# Nanobody design against a DUF488 family protein

The target is a DUF488 family protein from Bacillota.

Target sequence: MDLRIGRVYRDEPAPPGAYRVLVDRLWPRGIRKEDAPWDAWWKDLTPSDALRRWYHQDPEGRWDGFRRRYREELDALGDEVTAPALAACRRYGTVVLLTAARNPDRSHVPVLRQWLIERLGEAAGA

Starting nanobody, numbered sequentially along the chain: QVQLQESGGGLVQPGGSLRLSCAASGLTGIIDSMSWYRQAPGKERELVATTIGIRGRTQYADSVKGRFTISRDNAKNTVSLQMNSLKPEDTAVYYCNLFLIEGSGARDYWGQGTQVTVSS

Predicted starting complex, target first:
């Protein structure tokens, strides 16, 4: 399983057949619908609006709390929301998690990536 | 409940053309991809062409690039494969495949297959 992180505004190299997904809650600025570089939008796997607003009140002081609370939100999601994403990961093998964030490594996306790895590792171990 | 109805196979001379069609009905979810696979005698089933995701991004096996064209009609839940410049090595049973996103996961569905024979 190969889970990659990329920016929507960059031509990140990926193998042919890689499944590209938008993992931002908001549609990225400047991207027309017909030009979107993704195959699916996993909006419901993103941090809630309330958590995003809370975090942005004090990003430096709330970073650790943001990651913890976002993980809690992911853990609370039901199978109706999470199972299709996990099934896509298994079917396509390489998934690129796309974000508009200027620094993806300091965004929610690494938390989501790690959460996916853990859930896929549990299924692969079975 | 989910049914795939394939059509368009047959016998054709080398250099000829065929158009395969597959219509999906009884859907219990959202179509993620529709694809054509083929299996020749004594060989494993292989992907020929696919349409992926909400934009219907296409991919083709190298052996058919430039000769085959896949298209999907989302309003009718139908996928077609236009096959031009057919060769004896294209002889196979062609299968329609549907990857359907359902409430508790996602699942592949397969048609019964349609024979394509290219005889010299």
């Amino acid at each position: 399983m190969d889970l990659r992180i990329g920016r929507v505004y960059r031509d990140e190299p990926a193998p042919p057949g890689a499944y590209r997904v938008l993992v931002d809650r908001l549609w990225p600025r400047g991207i027309r619908k017909e030009d979107a570089p993704w195959d699916a939008w996993w909006k419901d796997l993103t941090p809630s609006d309330a958590l995003r607003r809370w975090y942005h009140q004090d990003p430096e002081g709330r970073w650790d709390g943001f990651r913890r609370r976002y993980r809690e939100e992911l853990d609370a999601l039901g199978d109706e929301v999470t199972a299709p994403a996990l099934a896509a990961c298994r079917r396509y093998g390489t998934v690129v998690l796309l974000t508009a964030a200027r620094n993806p490594d300091r965004s929610h996306v690494p938390v989501l990536r790690q959460w996916l790895i853990e859930r896929l590792g549990e299924a692969a171990g079975a | 409940q989910v049914q795939l109805q394939e059509s368009g196979g047959g016998l054709v001379q080398p250099g000829g053309s065929l158009r395969l069609s597959c219509a999906a009905s009884g859907l219990t979810g959202i179509i993620d991809s529709m694809s054509w696979y083929r299996q020749a005698p004594g060989k494993e089933r292989e992907l020929v062409a696919t349409t992926i995701g909400i934009r219907g991004r296409t991919q083709y096996a190298d052996s058919v690039k430039g000769r085959f064209t896949i298209s999907r009609d989302n309003a009718k839940n139908t996928v077609s494969l236009q096959m031009n410049s057919l060769k004896p090595e294209d002889t196979a049973v062609y299968y329609c495949n549907l990857f359907l996103i359902e409430g508790s996961g996602a699942r592949d569905y397969w048609g019964q297959g349609t024979q394509v024979t290219v005889s010299s």

All structures and mutation effects described here come from computation, and none has been measured in the laboratory.

## CDR2 and the target's loops

Q: What does Gly53→Leu/Arg55→Glu in the nanobody's CDR2 do?

A: It is predicted to impair binding severely. In the starting design, Gly53 grazes target Asp39, while Arg55 hydrogen-bonds to the backbone of target Lys33, Glu34 and Ala36. The variant has no reliable pose. Leucine may crowd the site, and glutamate cannot donate arginine's hydrogen bonds, but the two effects cannot be separated.

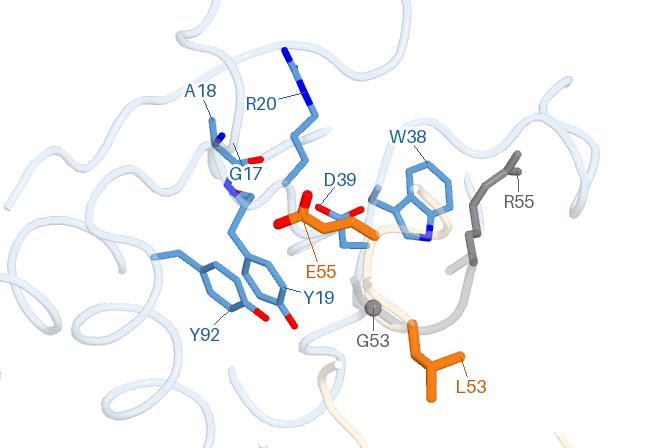
Gly53→Leu/Arg55→Glu laid onto the earlier pose near target Tyr19, Trp38 and Asp39, with old side chains gray, new ones orange and target residues blue. The close-ups each come from a single predicted structure, whose polar contacts are dashed; the description keeps to bonds found in a majority of the models.

Q: How does Gly53→Lys/Gln59→Arg fare?

A: A large loss of binding is predicted. Gly53 lies beside target Asp39, and Gln59, also in CDR2, brushes target Pro16 and Gly17. Although lysine could complement the aspartate's charge, no convincing complex forms. Lack of room at position 53 is one possible reason.

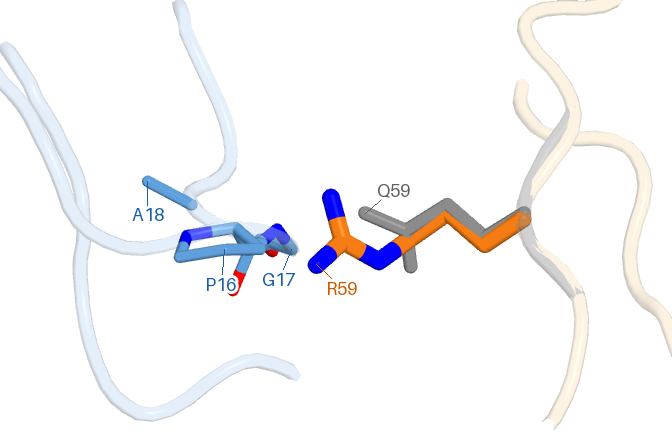
Gln59→Arg laid onto the earlier pose beside target Pro16, Gly17 and Ala18.

Q: What follows from Ile54→Trp in CDR2?

A: This mutation is predicted to improve binding, and the variant becomes the working design. Isoleucine contributes a backbone-to-backbone hydrogen bond with target Asp39. Tryptophan keeps it, adds another to the backbone of target Trp38, and packs against target Lys33, Ala36 and Asp39. Its broad ring probably covers loop surface that isoleucine cannot reach.

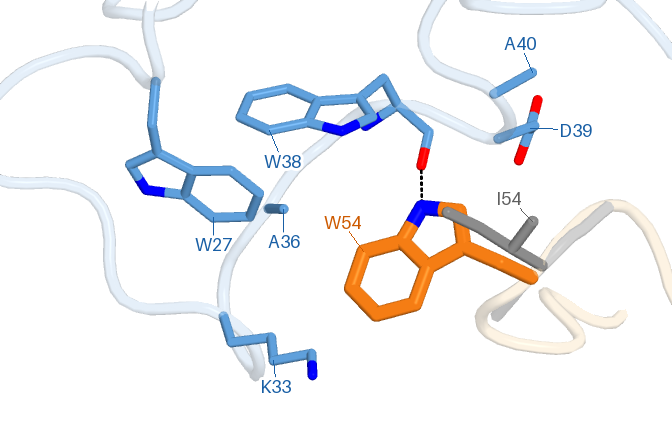
Ile54→Trp among target Trp27, Lys33, Ala36, Trp38 and Asp39.

## CDR1, CDR3 and the target's helices

Q: What is the effect of Gly105→Glu in CDR3?

A: The prediction is that it impairs binding. Glycine skims target Ala83 and Pro84, whereas glutamate finds no lasting partner. New contacts from binder Arg55 to target Lys33 and Glu34 do not compensate. The loop may need glycine's flexibility, or an acid may be unwelcome near target Asp79 and Glu80.

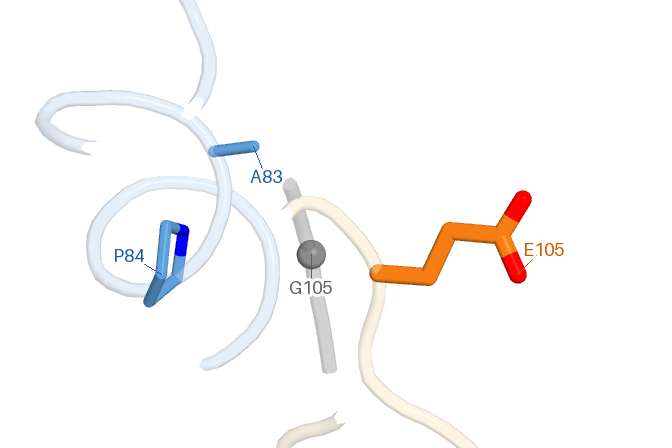
Gly105→Glu near target Ala83 and Pro84.

Q: What happens with Ser33→Glu/Phe99→Asp?

A: Predicted binding is sharply impaired. Binder Ser33 in CDR1 hydrogen-bonds to target Tyr92, and Phe99 in CDR3 rests on target Ala88, Arg91 and Tyr92. The variant cannot be placed with confidence. Even with a target arginine nearby, two acids seem a poor substitute for a small hydroxyl and an aromatic ring.

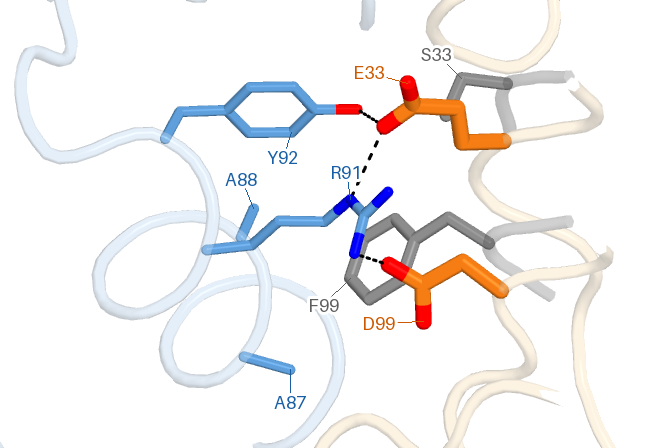
Ser33→Glu/Phe99→Asp facing target Ala87, Ala88, Arg91 and Tyr92.

Q: How does Gly103→Ile/Ser104→Gly in CDR3 compare?

A: The pair is predicted to improve binding and joins Trp54 in the working design. Gly103 lightly touches target Glu80 and Pro84, while isoleucine makes no persistent contact. Position 104 keeps its faint contacts with target Asp79, Glu80, Ala83 and Pro84. The contacts do not explain the gain, and neither mutation can be credited alone.

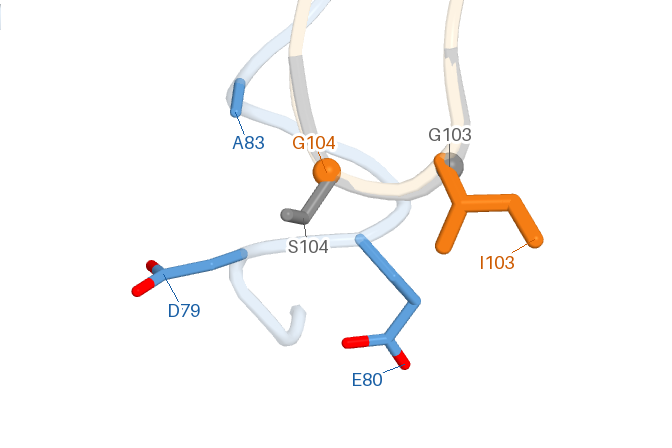
Gly103→Ile/Ser104→Gly near target Asp79, Glu80 and Ala83.

Q: What comes of Ser33→Gln/Phe99→Lys?

A: It is predicted to impair binding greatly. The working design has binder Ser33 bonded to target Tyr92, and Phe99 against target Ala87, Ala88, Arg91 and Tyr92. The variant yields no dependable pose. With both a negative and a positive residue faring badly at position 99, loss of the ring is a plausible cause, though position 33 changes both times too.

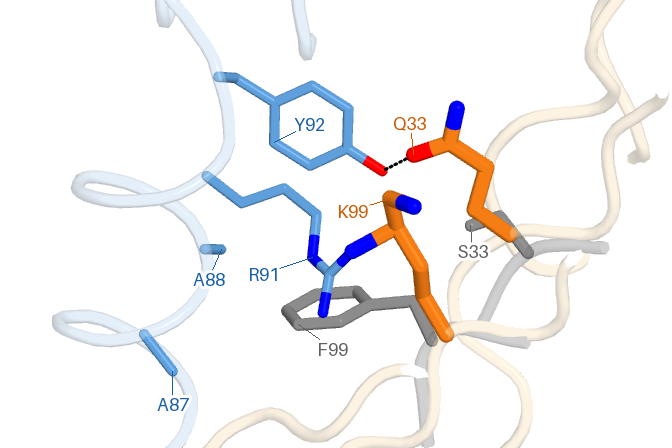
Ser33→Gln/Phe99→Lys beside target Ala87, Ala88, Arg91 and Tyr92.

Q: What does Ser35→Lys in CDR1 do?

A: Binding is predicted to be strongly impaired. Serine only just reaches target Arg91, and lysine places a positive charge close to it. Repulsion is the likely cause, and it would act on a residue that binder Asn97, Phe99 and Asp108 all engage.

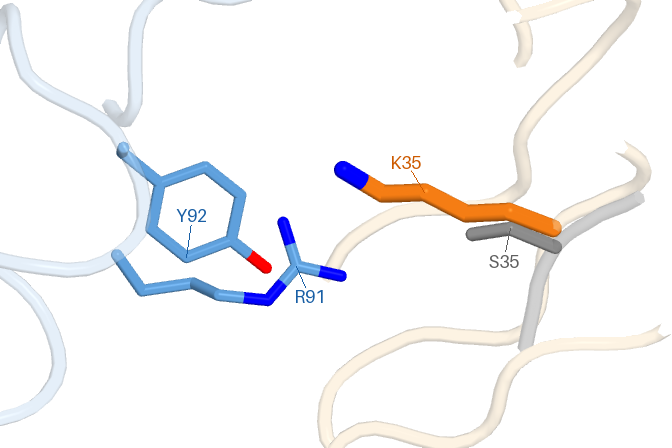
Ser35→Lys next to target Arg91 and Tyr92.

## CDR2 and the tip of CDR3

Q: How does Arg55→Thr in CDR2 fare?

A: It is predicted to impair binding. Arginine packs against target Ala36 and hydrogen-bonds to its backbone, while threonine merely grazes target Lys33. The shorter side chain apparently cannot span the gap to this loop.

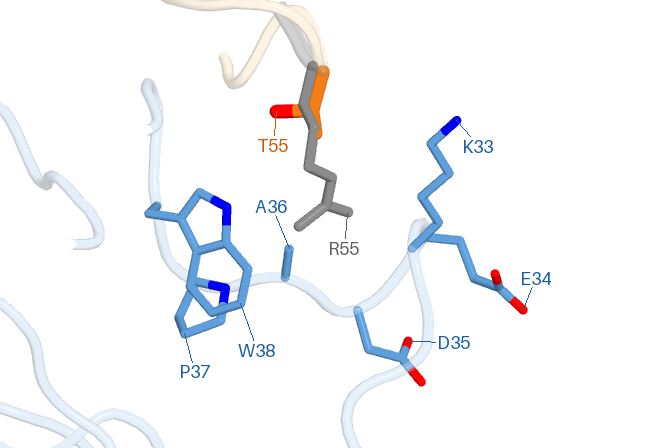
Arg55→Thr beside the target segment from Lys33 to Trp38.

Q: What results from Arg57→Tyr/Ala106→Val?

A: The model predicts heavily impaired binding. Arg57 in CDR2 forms a salt bridge with target Asp39 and a hydrogen bond to the backbone of target Ala18, despite lying near the like charge of target Arg20. Ala106 in CDR3 brushes target Ala87. No trustworthy pose emerges. Losing the salt bridge is the more obvious suspect, but valine may contribute.

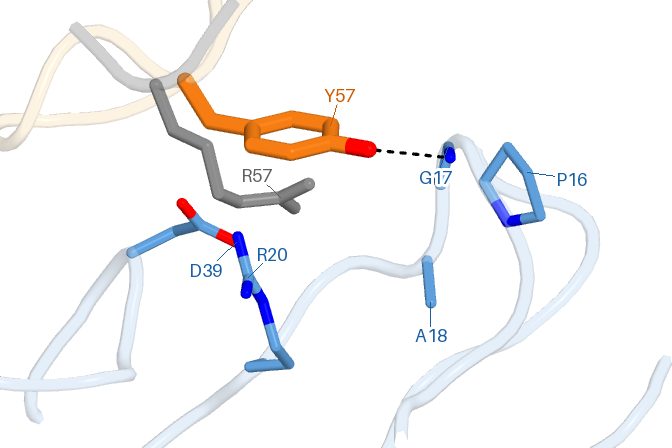
Arg57→Tyr near target Ala18, Arg20 and Asp39.

Q: What is the effect of Gln59→Ile/Phe99→Gln?

A: Together they are predicted to impair binding substantially. Gln59 packs against target Pro16 and hydrogen-bonds to the backbone of target Gly17, while Phe99 covers the target helix from Ala87 to Tyr92. The variant has no well-defined placement. A neutral polar residue at position 99 fares as poorly as the charged ones, which again suggests a need for the ring, though Ile59 may share the blame.

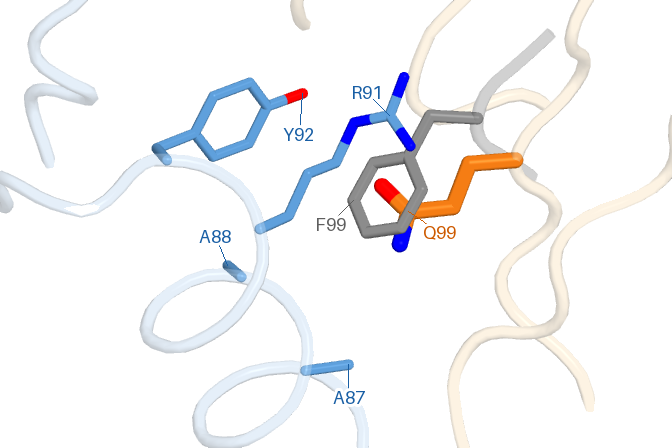
Phe99→Gln facing target Ala87, Ala88, Arg91 and Tyr92.

Q: What happens with Gly104→Lys in CDR3?

A: Predicted binding is essentially unchanged, and the working design keeps glycine. Glycine skims target Asp79, Glu80, Ala83 and Pro84, whereas lysine brushes only Ala83. It forms no salt bridge with either acid, so it probably points mostly into solvent.

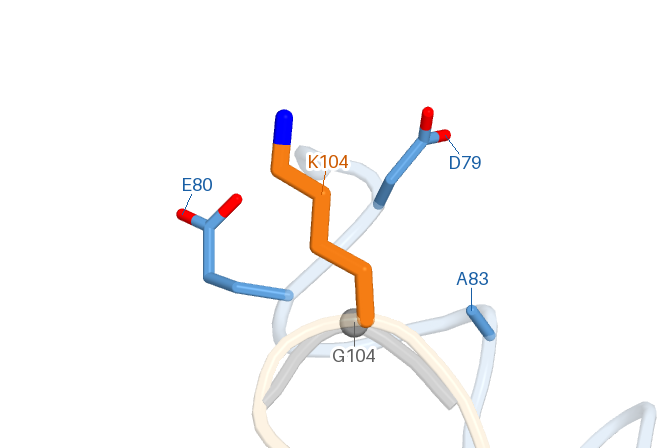
Gly104→Lys near target Asp79, Glu80 and Ala83.

Q: How does Glu102→Trp/Gly104→Tyr in CDR3 compare?

A: This variant is predicted to impair binding. Tryptophan, like glutamate, hardly reaches target Pro84. Tyrosine turns glycine's faint contacts into packing on target Asp79 and Glu80, but elsewhere binder Gln59 loses its packing on target Pro16, and Phe99 its packing on target Ala88. The added bulk may shift the nanobody off more useful contacts.

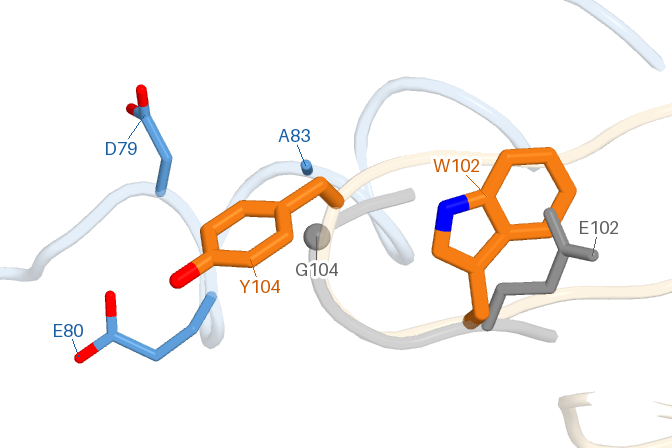
Glu102→Trp/Gly104→Tyr near target Asp79, Glu80 and Ala83.

Q: What follows from Ile30→Thr/Gln59→Leu?

A: The combination is predicted to improve binding, and both mutations enter the working design. Position 30 in CDR1 has no stable target contact before or after. Leu59 gives up glutamine's hydrogen bond to target Gly17 but still packs on target Pro16, a natural partner for a nonpolar side chain. Binder Arg57 gains a hydrogen bond to the Pro16 backbone and no longer sits close to target Arg20. This rearrangement may explain the gain, though neither mutation is tested alone.

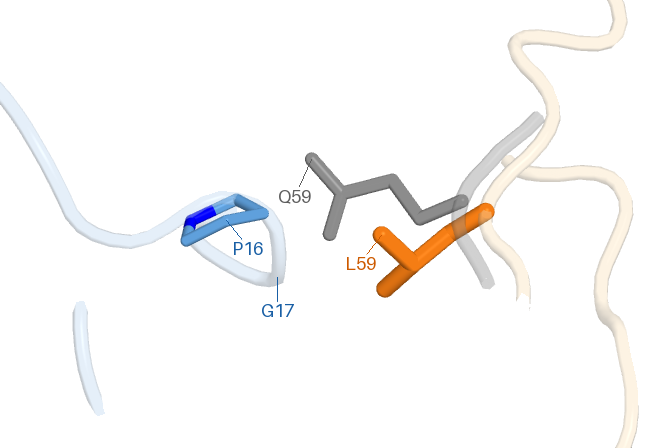
Gln59→Leu beside target Pro16 and Gly17.

## Around target Tyr19, Asp39, Arg91 and Tyr92

Q: What does Gly53→Glu/Asp108→Lys do?

A: A steep drop in binding is predicted. Gly53 adjoins target Asp39, and Asp108 in CDR3 packs against target Arg91 and forms a salt bridge with it. The variant has no credible pose. Each mutation would put like charges together, so either could be responsible.

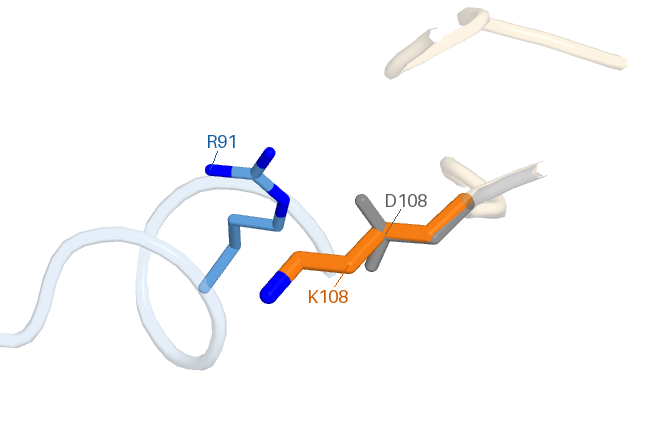
Asp108→Lys laid onto the earlier pose next to target Arg91.

Q: What comes of Asp32→Gly/Ser33→Pro in CDR1?

A: It is predicted to impair binding severely. Asp32 packs on target Tyr19 and hydrogen-bonds to both Tyr19 and Tyr92, and binder Ser33 also bonds to target Tyr92. The variant's placement is uncertain. Neither new residue has a side chain that can make these bonds, and proline may also distort the loop.

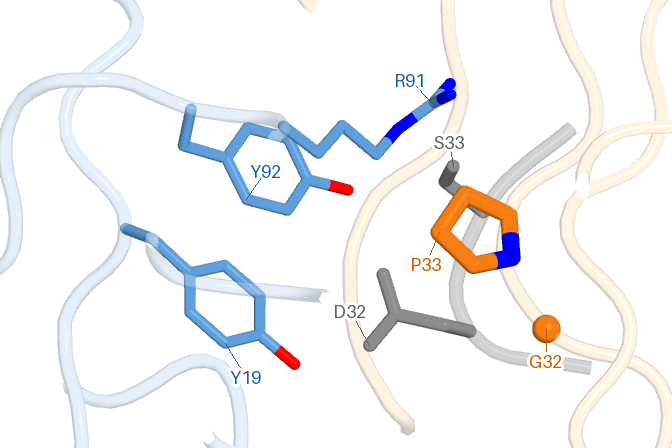
Asp32→Gly/Ser33→Pro near target Tyr19, Arg91 and Tyr92.

## The whole interface

The best design carries Ile30→Thr/Ile54→Trp/Gln59→Leu/Gly103→Ile/Ser104→Gly. It is predicted to bind far better than the starting nanobody, with a confidently modelled interface.

Final sequence: QVQLQESGGGLVQPGGSLRLSCAASGLTGTIDSMSWYRQAPGKERELVATTIGWRGRTLYADSVKGRFTISRDNAKNTVSLQMNSLKPEDTAVYYCNLFLIEIGGARDYWGQGTQVTVSS

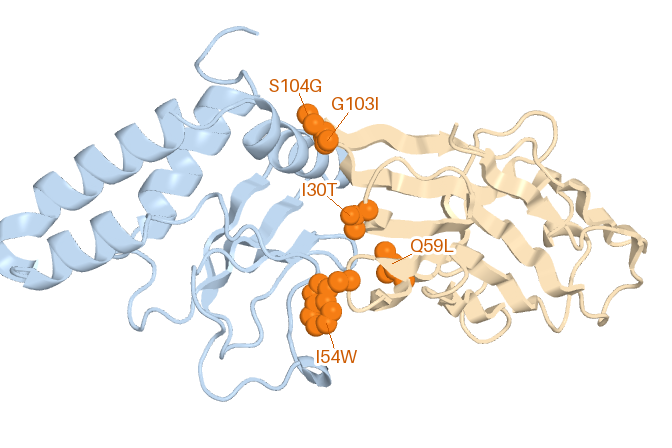
The final complex, with the target pale blue, the binder pale orange and side chains that differ from the start shown as orange spheres.

Along the target's loops, the predictions favor a large aromatic at binder position 54, where tryptophan finally packs on target Trp27, Lys33, Ala36, Trp38 and Asp39. They favor arginines at 55 and 57, which both pair with target Asp39 and hydrogen-bond to the target backbone. Nonpolar packing from Ile52 on target Tyr19, Asp39 and Tyr92, and from Leu59 on target Pro16, completes this side.

At the helix, they favor keeping Phe99 against target Ala88, Arg91 and Tyr92, with Ile101 on target Pro84. Target Arg91 takes a salt bridge from Asp108 and a hydrogen bond from Asn97, while the short polar binder residues Asp32 and Ser33 engage the target tyrosines.

The predictions disfavor lysine near target Arg91, threonine at binder position 55, glutamate at 105, and paired aromatics at 102 and 104. Replacing Gly53 or Phe99 also looks risky, although those changes always come with a second mutation.